# Mutating a nanobody against a short subunit dehydrogenase

Target, short subunit dehydrogenase: MSQGHFIITGTSRGIGRRLAELLLERGDYVHGISRGPVGELERYERYLHKRFDLSEVDELKPLLDDIVGRIDTADTNMVCLINNAAVLEPLKHAEHCSAKELNRSLQTSLLAPMVLSSRFLKLTESFTARRKIINISSGSGTSPIPGMSAYCSAKAGINMFTRCIGME

Starting nanobody, numbered sequentially rather than by an antibody scheme: QLQLVESGGGLVQPGGSLRLSCEASGFTLEGAEVYWYRQAPGKQRELVAFILGSDDTAYADSVKGRFTISRDNAKNTVYLQMNSLRPEDTAIYYCVTLLLLRGRWVPYWGKGTPVTVSS

Co-folded model of the target and the binder:
């Protein structure tokens, strides 16, 4: 019996929650990372939840070390990191964005996926299972939208990062 | 023919409510990112509300708690419910989405619907 392990950021709502539900109903394991409570996902035996703020950049490596350390590699055919969490704010023209708002947006939406991807690749380099990183993006990563400069920048950055590591 | 049509604007007194509609023809808004912008006379366009394909929403600080964006896929329509309207909400309101055309995401704007808040 082969099983997949999916590490998903932003599972408390939206696309991340729906992806987690679909994978759990398929019989895969889901390791969810979000700030909020797990809610309905807690009922799934194969759901493991970490309450975590992705802007806490220095703690990203230990977080992933703990999650990946729980994976039984002998019974696993797929490990996948899904970088889904994003901060939608600030929604304002660039001259009104504070450094603090910009920093939090980039830390959560760009830096965390990059750090998690880097550590994921290192931790799983000896795995025989298929390894995949999926970075959830947006058309706004290629088409500029006024008032969304931080969000657009983060999505453009993750698009380029994904392309770079896909060539490696 | 692709169309994105706003409606529901008009004249309203301070404290009143309006619901704007953004209806698409020739393409679907299901799963689309949709944005409401507004432009007051002599001012720059500003984003007021945003809905992802997942129905996650975000709002400008100036309208938080008063405006609500929502989607009705059966009618291929996105709404902006505007409550507790103020004179500074007076503007032309635009609906915007991104269309994938020839491999590129392109912003597609409606023509706008005017909203006037005054006594």
């Amino acid at each position: 019996m082969s099983q997949g392990h999916f590490i998903i950021t932003g599972t408390s709502r939206g696309i991340g929650r729906r992806l987690a539900e679909l994978l759990l109903e398929r019989g895969d394991y889901v390791h969810g990372i979000s700030r909020g409570p797990v809610g309905e996902l807690e009922r799934y035996e194969r759901y493991l939840h970490k309450r975590f703020d992705l802007s806490e950049v220095d703690e990203l490596k230990p977080l992933l070390d703990d999650i990946v350390g729980r994976i039984d590699t002998a019974d696993t055919n797929m490990v996948c990191l899904i970088n889904n969490a994003a901060v939608l704010e600030p929604l304002k023209h660039a001259e009104h964005c504070s450094a603090k708002e910009l920093n939090r947006s980039l830390q959560t939406s760009l830096l965390a996926p990059m750090v998690l991807s880097s550590r994921f690749l290192k931790l799983t380099e000896s795995f025989t299972a298929r390894r995949k990183i999926i970075n959830i993006s947006s058309g706004s990563g290629t088409s500029p939208i006024p008032g969304m400069s931080a969000y657009c920048s983060a999505k453009a950055g993750i698009n380029m990062f994904t392309r770079c590591i896909g060539m490696e | 023919q692709l169309q994105l049509v706003e409606s529901g604007g008009g004249l309203v007194q301070p404290g009143g409510s309006l619901r704007l509609s953004c209806e698409a023809s020739g393409f679907t808004l299901e799963g689309a990112e949709v944005y409401w912008y507004r432009q007051a006379p002599g001012k720059q366009r500003e984003l007021v509300a945003f809905i992802l394909g997942s129905d996650d929403t975000a709002y400008a600080d100036s309208v938080k708690g008063r405006f609500t964006i929502s989607r009705d896929n059966a009618k291929n329509t996105v709404y902006l419910q505007m409550n507790s309207l103020r004179p500074e909400d007076t503007a032309i309101y635009y609906c915007v989405t991104l269309l994938l055309l020839r491999g590129r995401w392109v912003p597609y704007w409606g023509k706008g619907t005017p909203v006037t808040v005054s006594s």

All structures and binding effects here were predicted by evaluating computer-generated interfaces, and none was measured.

## 1. L to N at position 98 and V to T at position 106

This pair of CDR3 mutations was predicted to come out behind the starting design. The binder's L98 had rested against target G139, S140 and I145, while V106 only grazed target S143. The variant could not be placed reliably on the target. Losing leucine's nonpolar surface was a plausible cause, though the mutations were not separated.

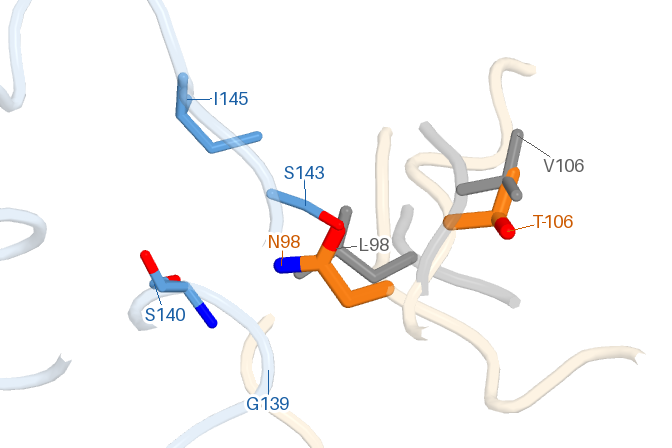
L to N at position 98 and V to T at position 106, with old side chains gray, new ones orange, and target G139, S140, S143 and I145 blue. Only one of the repeated predictions is pictured each time, with dashes for its possible hydrogen bonds; the description keeps to bonds found in a majority of the models.

## 2. L to Y at position 98

Once tyrosine was introduced, the nanobody became a tighter binder in the model. Y98 kept the contacts with target G139 and S140 and added packing on S143 and a hydrogen bond to its backbone. Elsewhere, binder E33 and F50 engaged target Y151, and binder V96 met target I145, so the gain may have been shared across the interface. This became the best design so far.

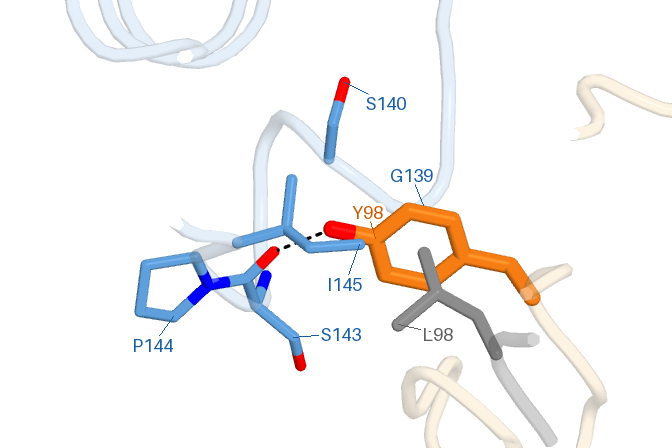
L to Y at position 98, beside target G139, S140, S143 and I145.

## 3. E to S at position 30 and Y to L at position 98

Predicted binding after these mutations was reduced. Position 30, in CDR1, had no lasting target contact with either residue. Restoring leucine removed the hydrogen bond to target S143 and the new contacts with target Y151, so undoing the previous gain probably explained the decline.

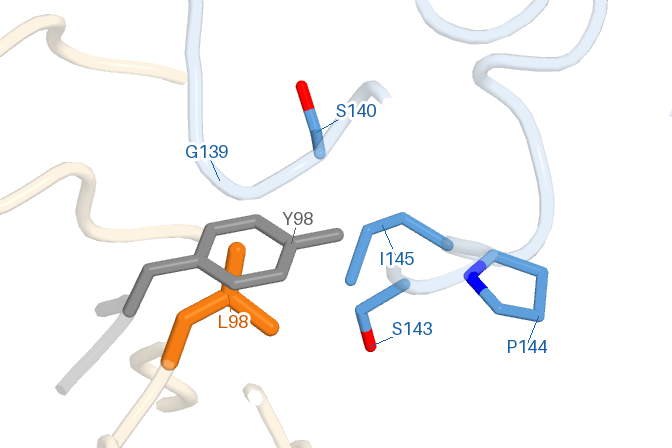
Y to L at position 98, beside target G139, S140, S143 and I145.

## 4. Y to T at position 98

With threonine, modelled binding weakened sharply, and no dependable bound structure emerged. This short, polar side chain probably could not cover the target surface around G139, S140 and S143 as tyrosine had.

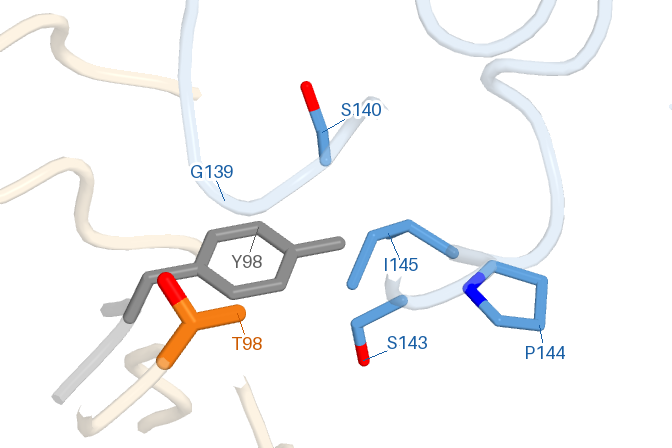
Y to T at position 98, near target G139, S140 and S143.

## 5. E to S at position 30 and Y to R at position 59

This variant was predicted to fall behind the best design so far. Position 30 still made no steady contact, and either residue at CDR2 position 59 merely brushed target L91. The losses lay elsewhere: binder F50 left target Y151, and binder A58 left target L91. The effect seemed indirect and could not be assigned to either mutation.

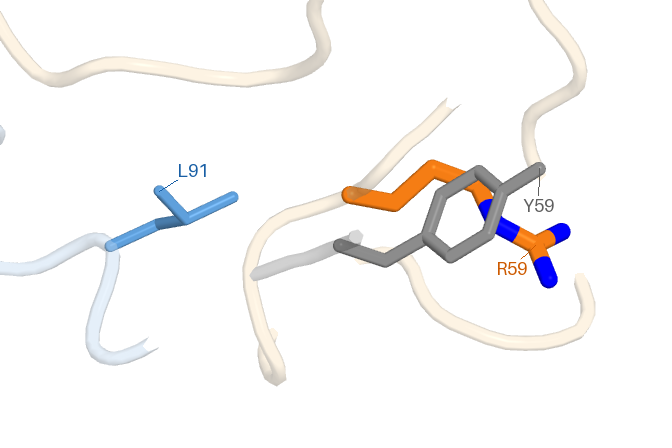
Y to R at position 59, near target L91.

## 6. Y to S at position 98

Once serine replaced tyrosine, the nanobody became a much weaker predicted binder, again without a reliable placement. Serine and threonine both carry a hydroxyl, as tyrosine does, which suggested that this group was of little use without bulk and reach.

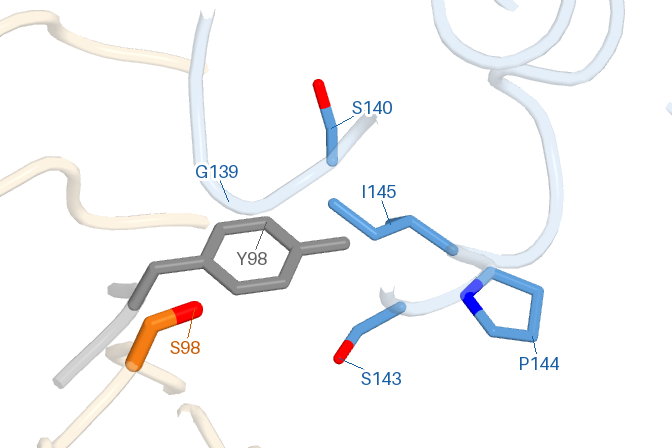
Y to S at position 98, near target G139, S140 and S143.

## 7. L to P at position 52 and Y to R at position 59

Computed binding after these CDR2 mutations was improved. P52 lay against target L88 as leucine had, and R59 stayed at the fringe of target L91, so the contacts did not explain the gain. Proline restricts the backbone and may have steadied the loop, but it was never introduced alone. Both mutations joined Y98 in the best design so far.

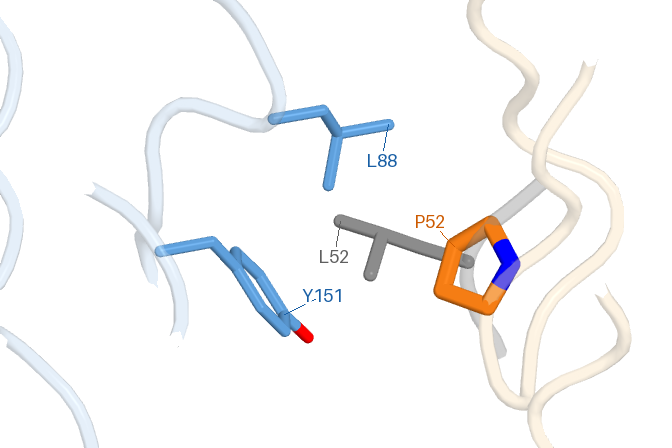
L to P at position 52, with target L88 and Y151.

## 8. A to N at position 32

With asparagine in this CDR1 position, predicted binding weakened greatly. Neither residue held a target contact, yet binder E33 and Y37 lost their packing on target Y151 and I145, respectively, and binder Q44 lost its hydrogen bond to target H93. The larger side chain may have disturbed the loop that presents E33.

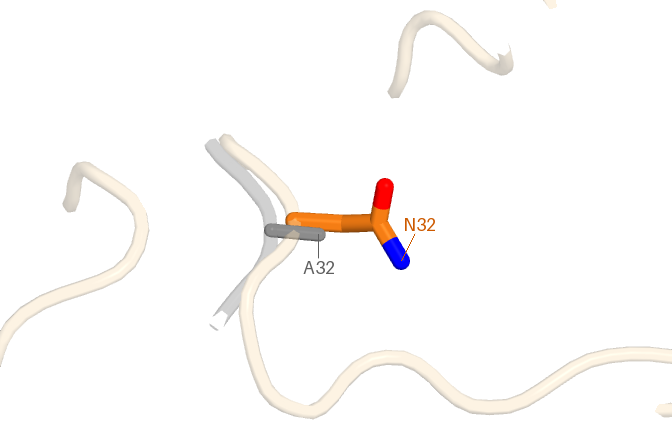
A to N at position 32, with no target residue close enough to draw.

## 9. D to M at position 56 and W to N at position 105

The double mutant was expected to trail the best design so far. In CDR2, M56 touched target R13 and L88 but, being neutral, gave up aspartate's salt bridge to R13. In CDR3, N105 kept tryptophan's contact with target G139 and its backbone hydrogen bond to target S143. Binder E33 also lost its packing on target Y151. The missing charge, the missing ring or both could have been responsible.

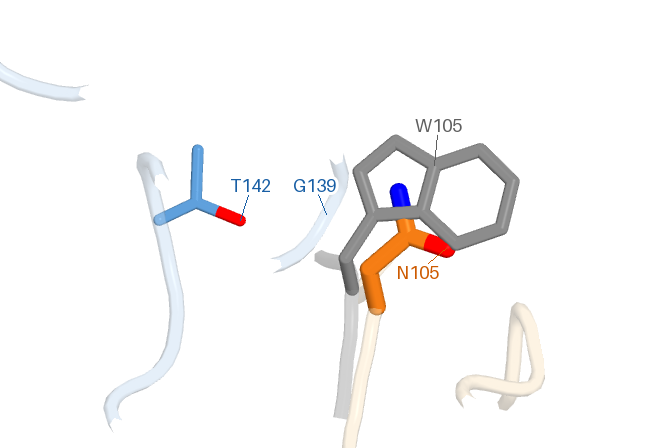
W to N at position 105, with target G139 and T142.

## 10. Y to W at position 98

Once tryptophan was introduced, the modelled binder became far weaker. W98 touched target G139, S140, S143 and I145, just as Y98 did in this design, but made no hydrogen bond to the S143 backbone. Besides lacking that bond, the broader ring may have fitted poorly.

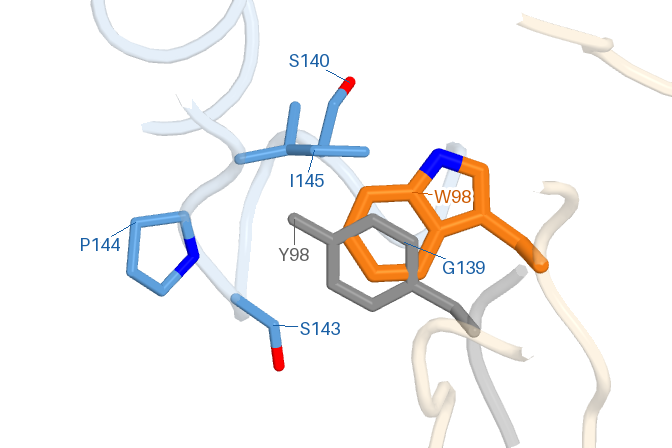
Y to W at position 98, beside target G139, S140, S143 and I145.

## 11. F to L at position 50

Predicted binding after this CDR2 mutation was reduced. F50 had spanned target L88, M148 and Y151. Leucine kept the first two but exchanged Y151 for L91, and binder E33 also stopped packing against Y151. The aromatic ring seemed better suited to reaching the target's tyrosine.

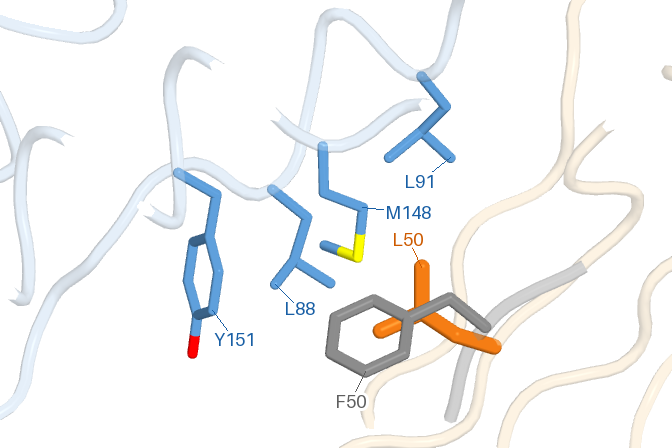
F to L at position 50, among target L88, L91, M148 and Y151.

## 12. Y to L at position 98

With leucine restored, computed binding improved. L98 covered target G139, S140 and I145 without the S143 hydrogen bond. Binder A58 gained contact with target E89, but Y37 and V96 lost theirs with target I145, and binder D61 approached the like-charged target E101. These mixed changes offered no clear explanation.

Tyrosine had beaten leucine before P52 and R59 arrived, so the preference apparently depended on the rest of the binder. L98 was carried forward with those two residues in the best design so far.

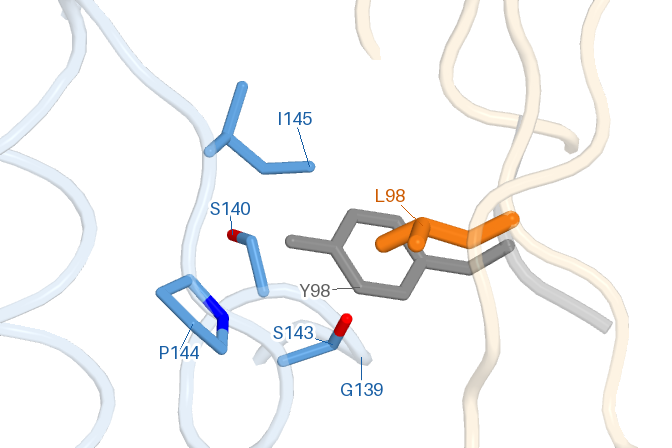
Y to L at position 98, with target G139, S140, S143 and I145.

## 13. P to Y at position 52

This variant was predicted to land far behind the best design so far. Y52 contacted target I15 instead of L88. Binder S54 lost target G14 and binder D56 lost target L88, although binder D55 gained a hydrogen bond to the G14 backbone. The large ring probably rearranged CDR2 at a cost that one new bond could not repay.

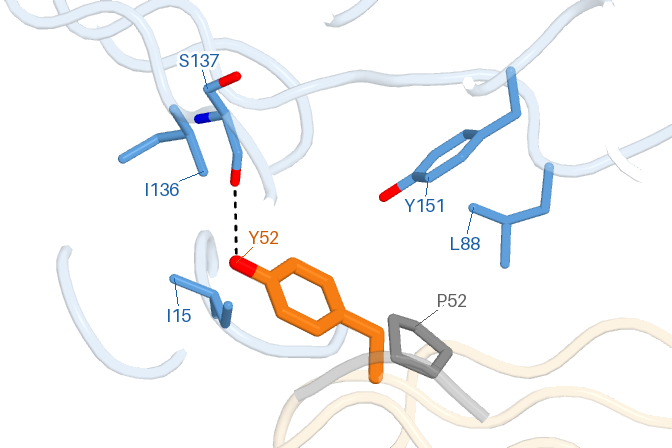
P to Y at position 52, with target I15, L88 and Y151.

## 14. R to F at position 59 and L to W at position 98

Once both aromatics were introduced, the nanobody became a much weaker binder by prediction. F59, like arginine, hardly reached target L91, while W98 added target S143 to leucine's contacts. Binder Y37 and V96 regained target I145, and binder A58 lost target E89. Variant 10 made tryptophan the likelier cause, although F59 could have contributed.

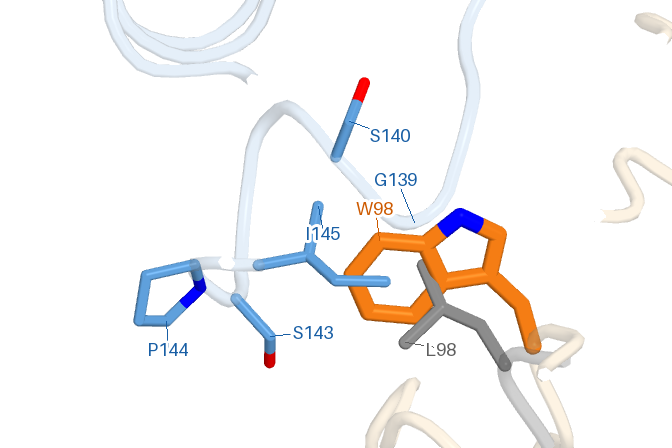
L to W at position 98, beside target G139, S140, S143 and I145.

## 15. W to Q at position 105

Modelled binding after this mutation was reduced. Glutamine preserved both the packing on target G139 and the backbone hydrogen bond to target S143. With the partners unchanged, the difference may have come from losing tryptophan's broad face, which can lie close against a glycine.

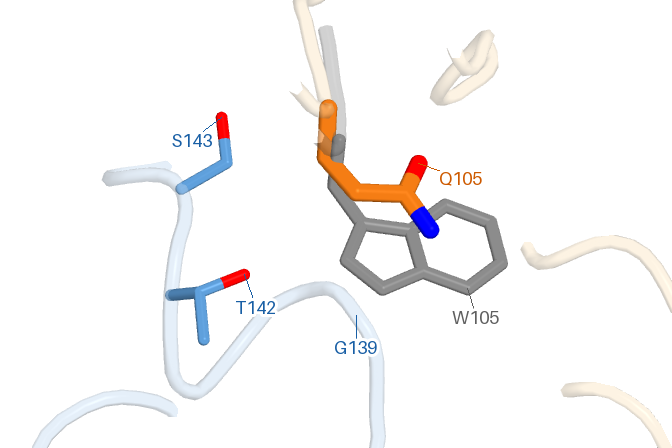
W to Q at position 105, near target G139, T142 and S143.

## 16. W to V at position 105

With valine, predicted binding weakened. V105 touched target S143 but lost the backbone hydrogen bond to it, along with the contact with target G139. Being nonpolar was apparently not enough to replace the ring.

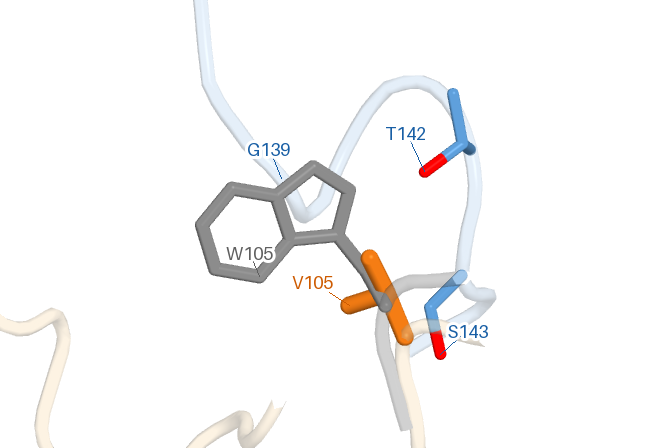
W to V at position 105, near target G139, T142 and S143.

## 17. Y to L at position 35 and A to E at position 58

The pair was predicted to come out far behind the best design so far. L35, in CDR1, still met target I145 and M148. E58, in CDR2, still met target L88, E89 and L91, but put a negative charge beside E89. Binder L47 and D56 lost target G147 and L88, respectively, while binder D61 moved away from target E101. Repulsion at position 58 was a plausible cause, as was thinner packing at 35.

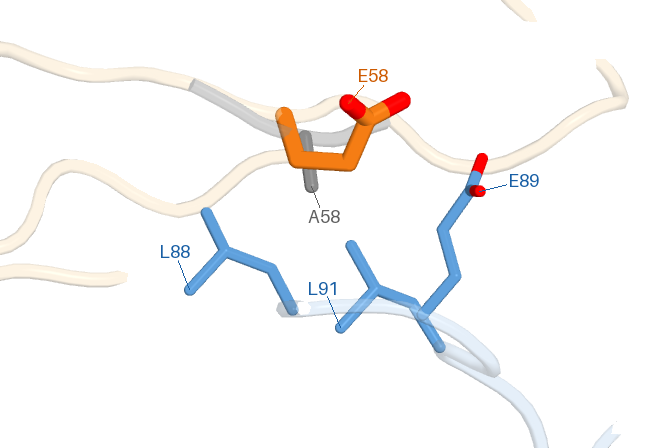
A to E at position 58, beside target L88, E89 and L91.

## 18. E to W at position 33

Once tryptophan entered this CDR1 position, the predicted binder became far weaker, with no trustworthy bound arrangement. E33 had formed hydrogen bonds with target S138, S140 and Y151. A carboxylate suits such hydroxyl-bearing residues, whereas the bulky ring probably crowded them and could not replace those bonds.

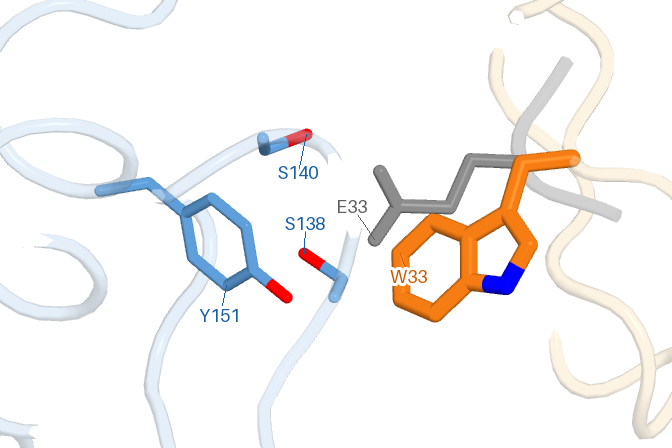
E to W at position 33, with target S138, S140 and Y151.

## What the target wants from a binder

The best design overall was variant 12: QLQLVESGGGLVQPGGSLRLSCEASGFTLEGAEVYWYRQAPGKQRELVAFIPGSDDTARADSVKGRFTISRDNAKNTVYLQMNSLRPEDTAIYYCVTLLLLRGRWVPYWGKGTPVTVSS

It differed from the start only by L to P at position 52 and Y to R at position 59, yet was predicted to bind far better, with a confidently modelled interface.

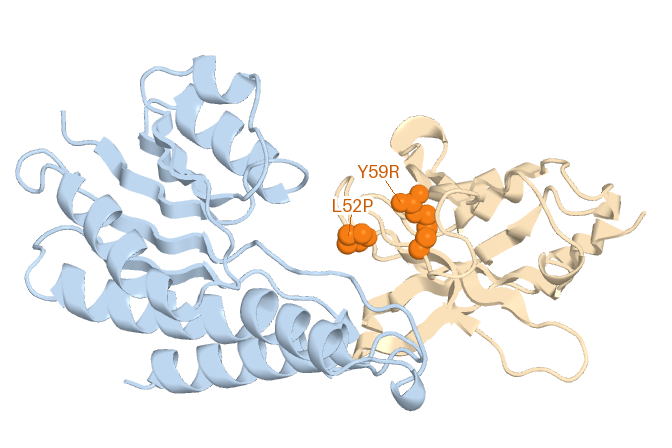
The final complex, with the target pale blue, the binder pale orange and the side chains that differ from the start as orange spheres.

The predictions favored two acidic anchors on the binder: E33 for target S138, S140 and Y151, and, on less direct evidence, D56 for target R13. They also favored aromatic F50 against target L88, M148 and Y151, and W105 against target G139. Position 98 suited a substantial, largely nonpolar side chain, either leucine or tyrosine depending on context. P52, against target L88, was favored together with R59.

Other binder residues completed the interface, though none was tested alone. Y35 covered target I145 and M148, and the small A58 sat against target L88, E89 and L91. In the framework, Y37 met target P146, Q44 met H93, L47 met L91 and M148, and D61 paired with K92.

The predictions argued against small polar residues or tryptophan at position 98, large rings at 33 or 52, smaller side chains at 50 or 105, asparagine at 32, and possibly a negative charge at 58 beside target E89.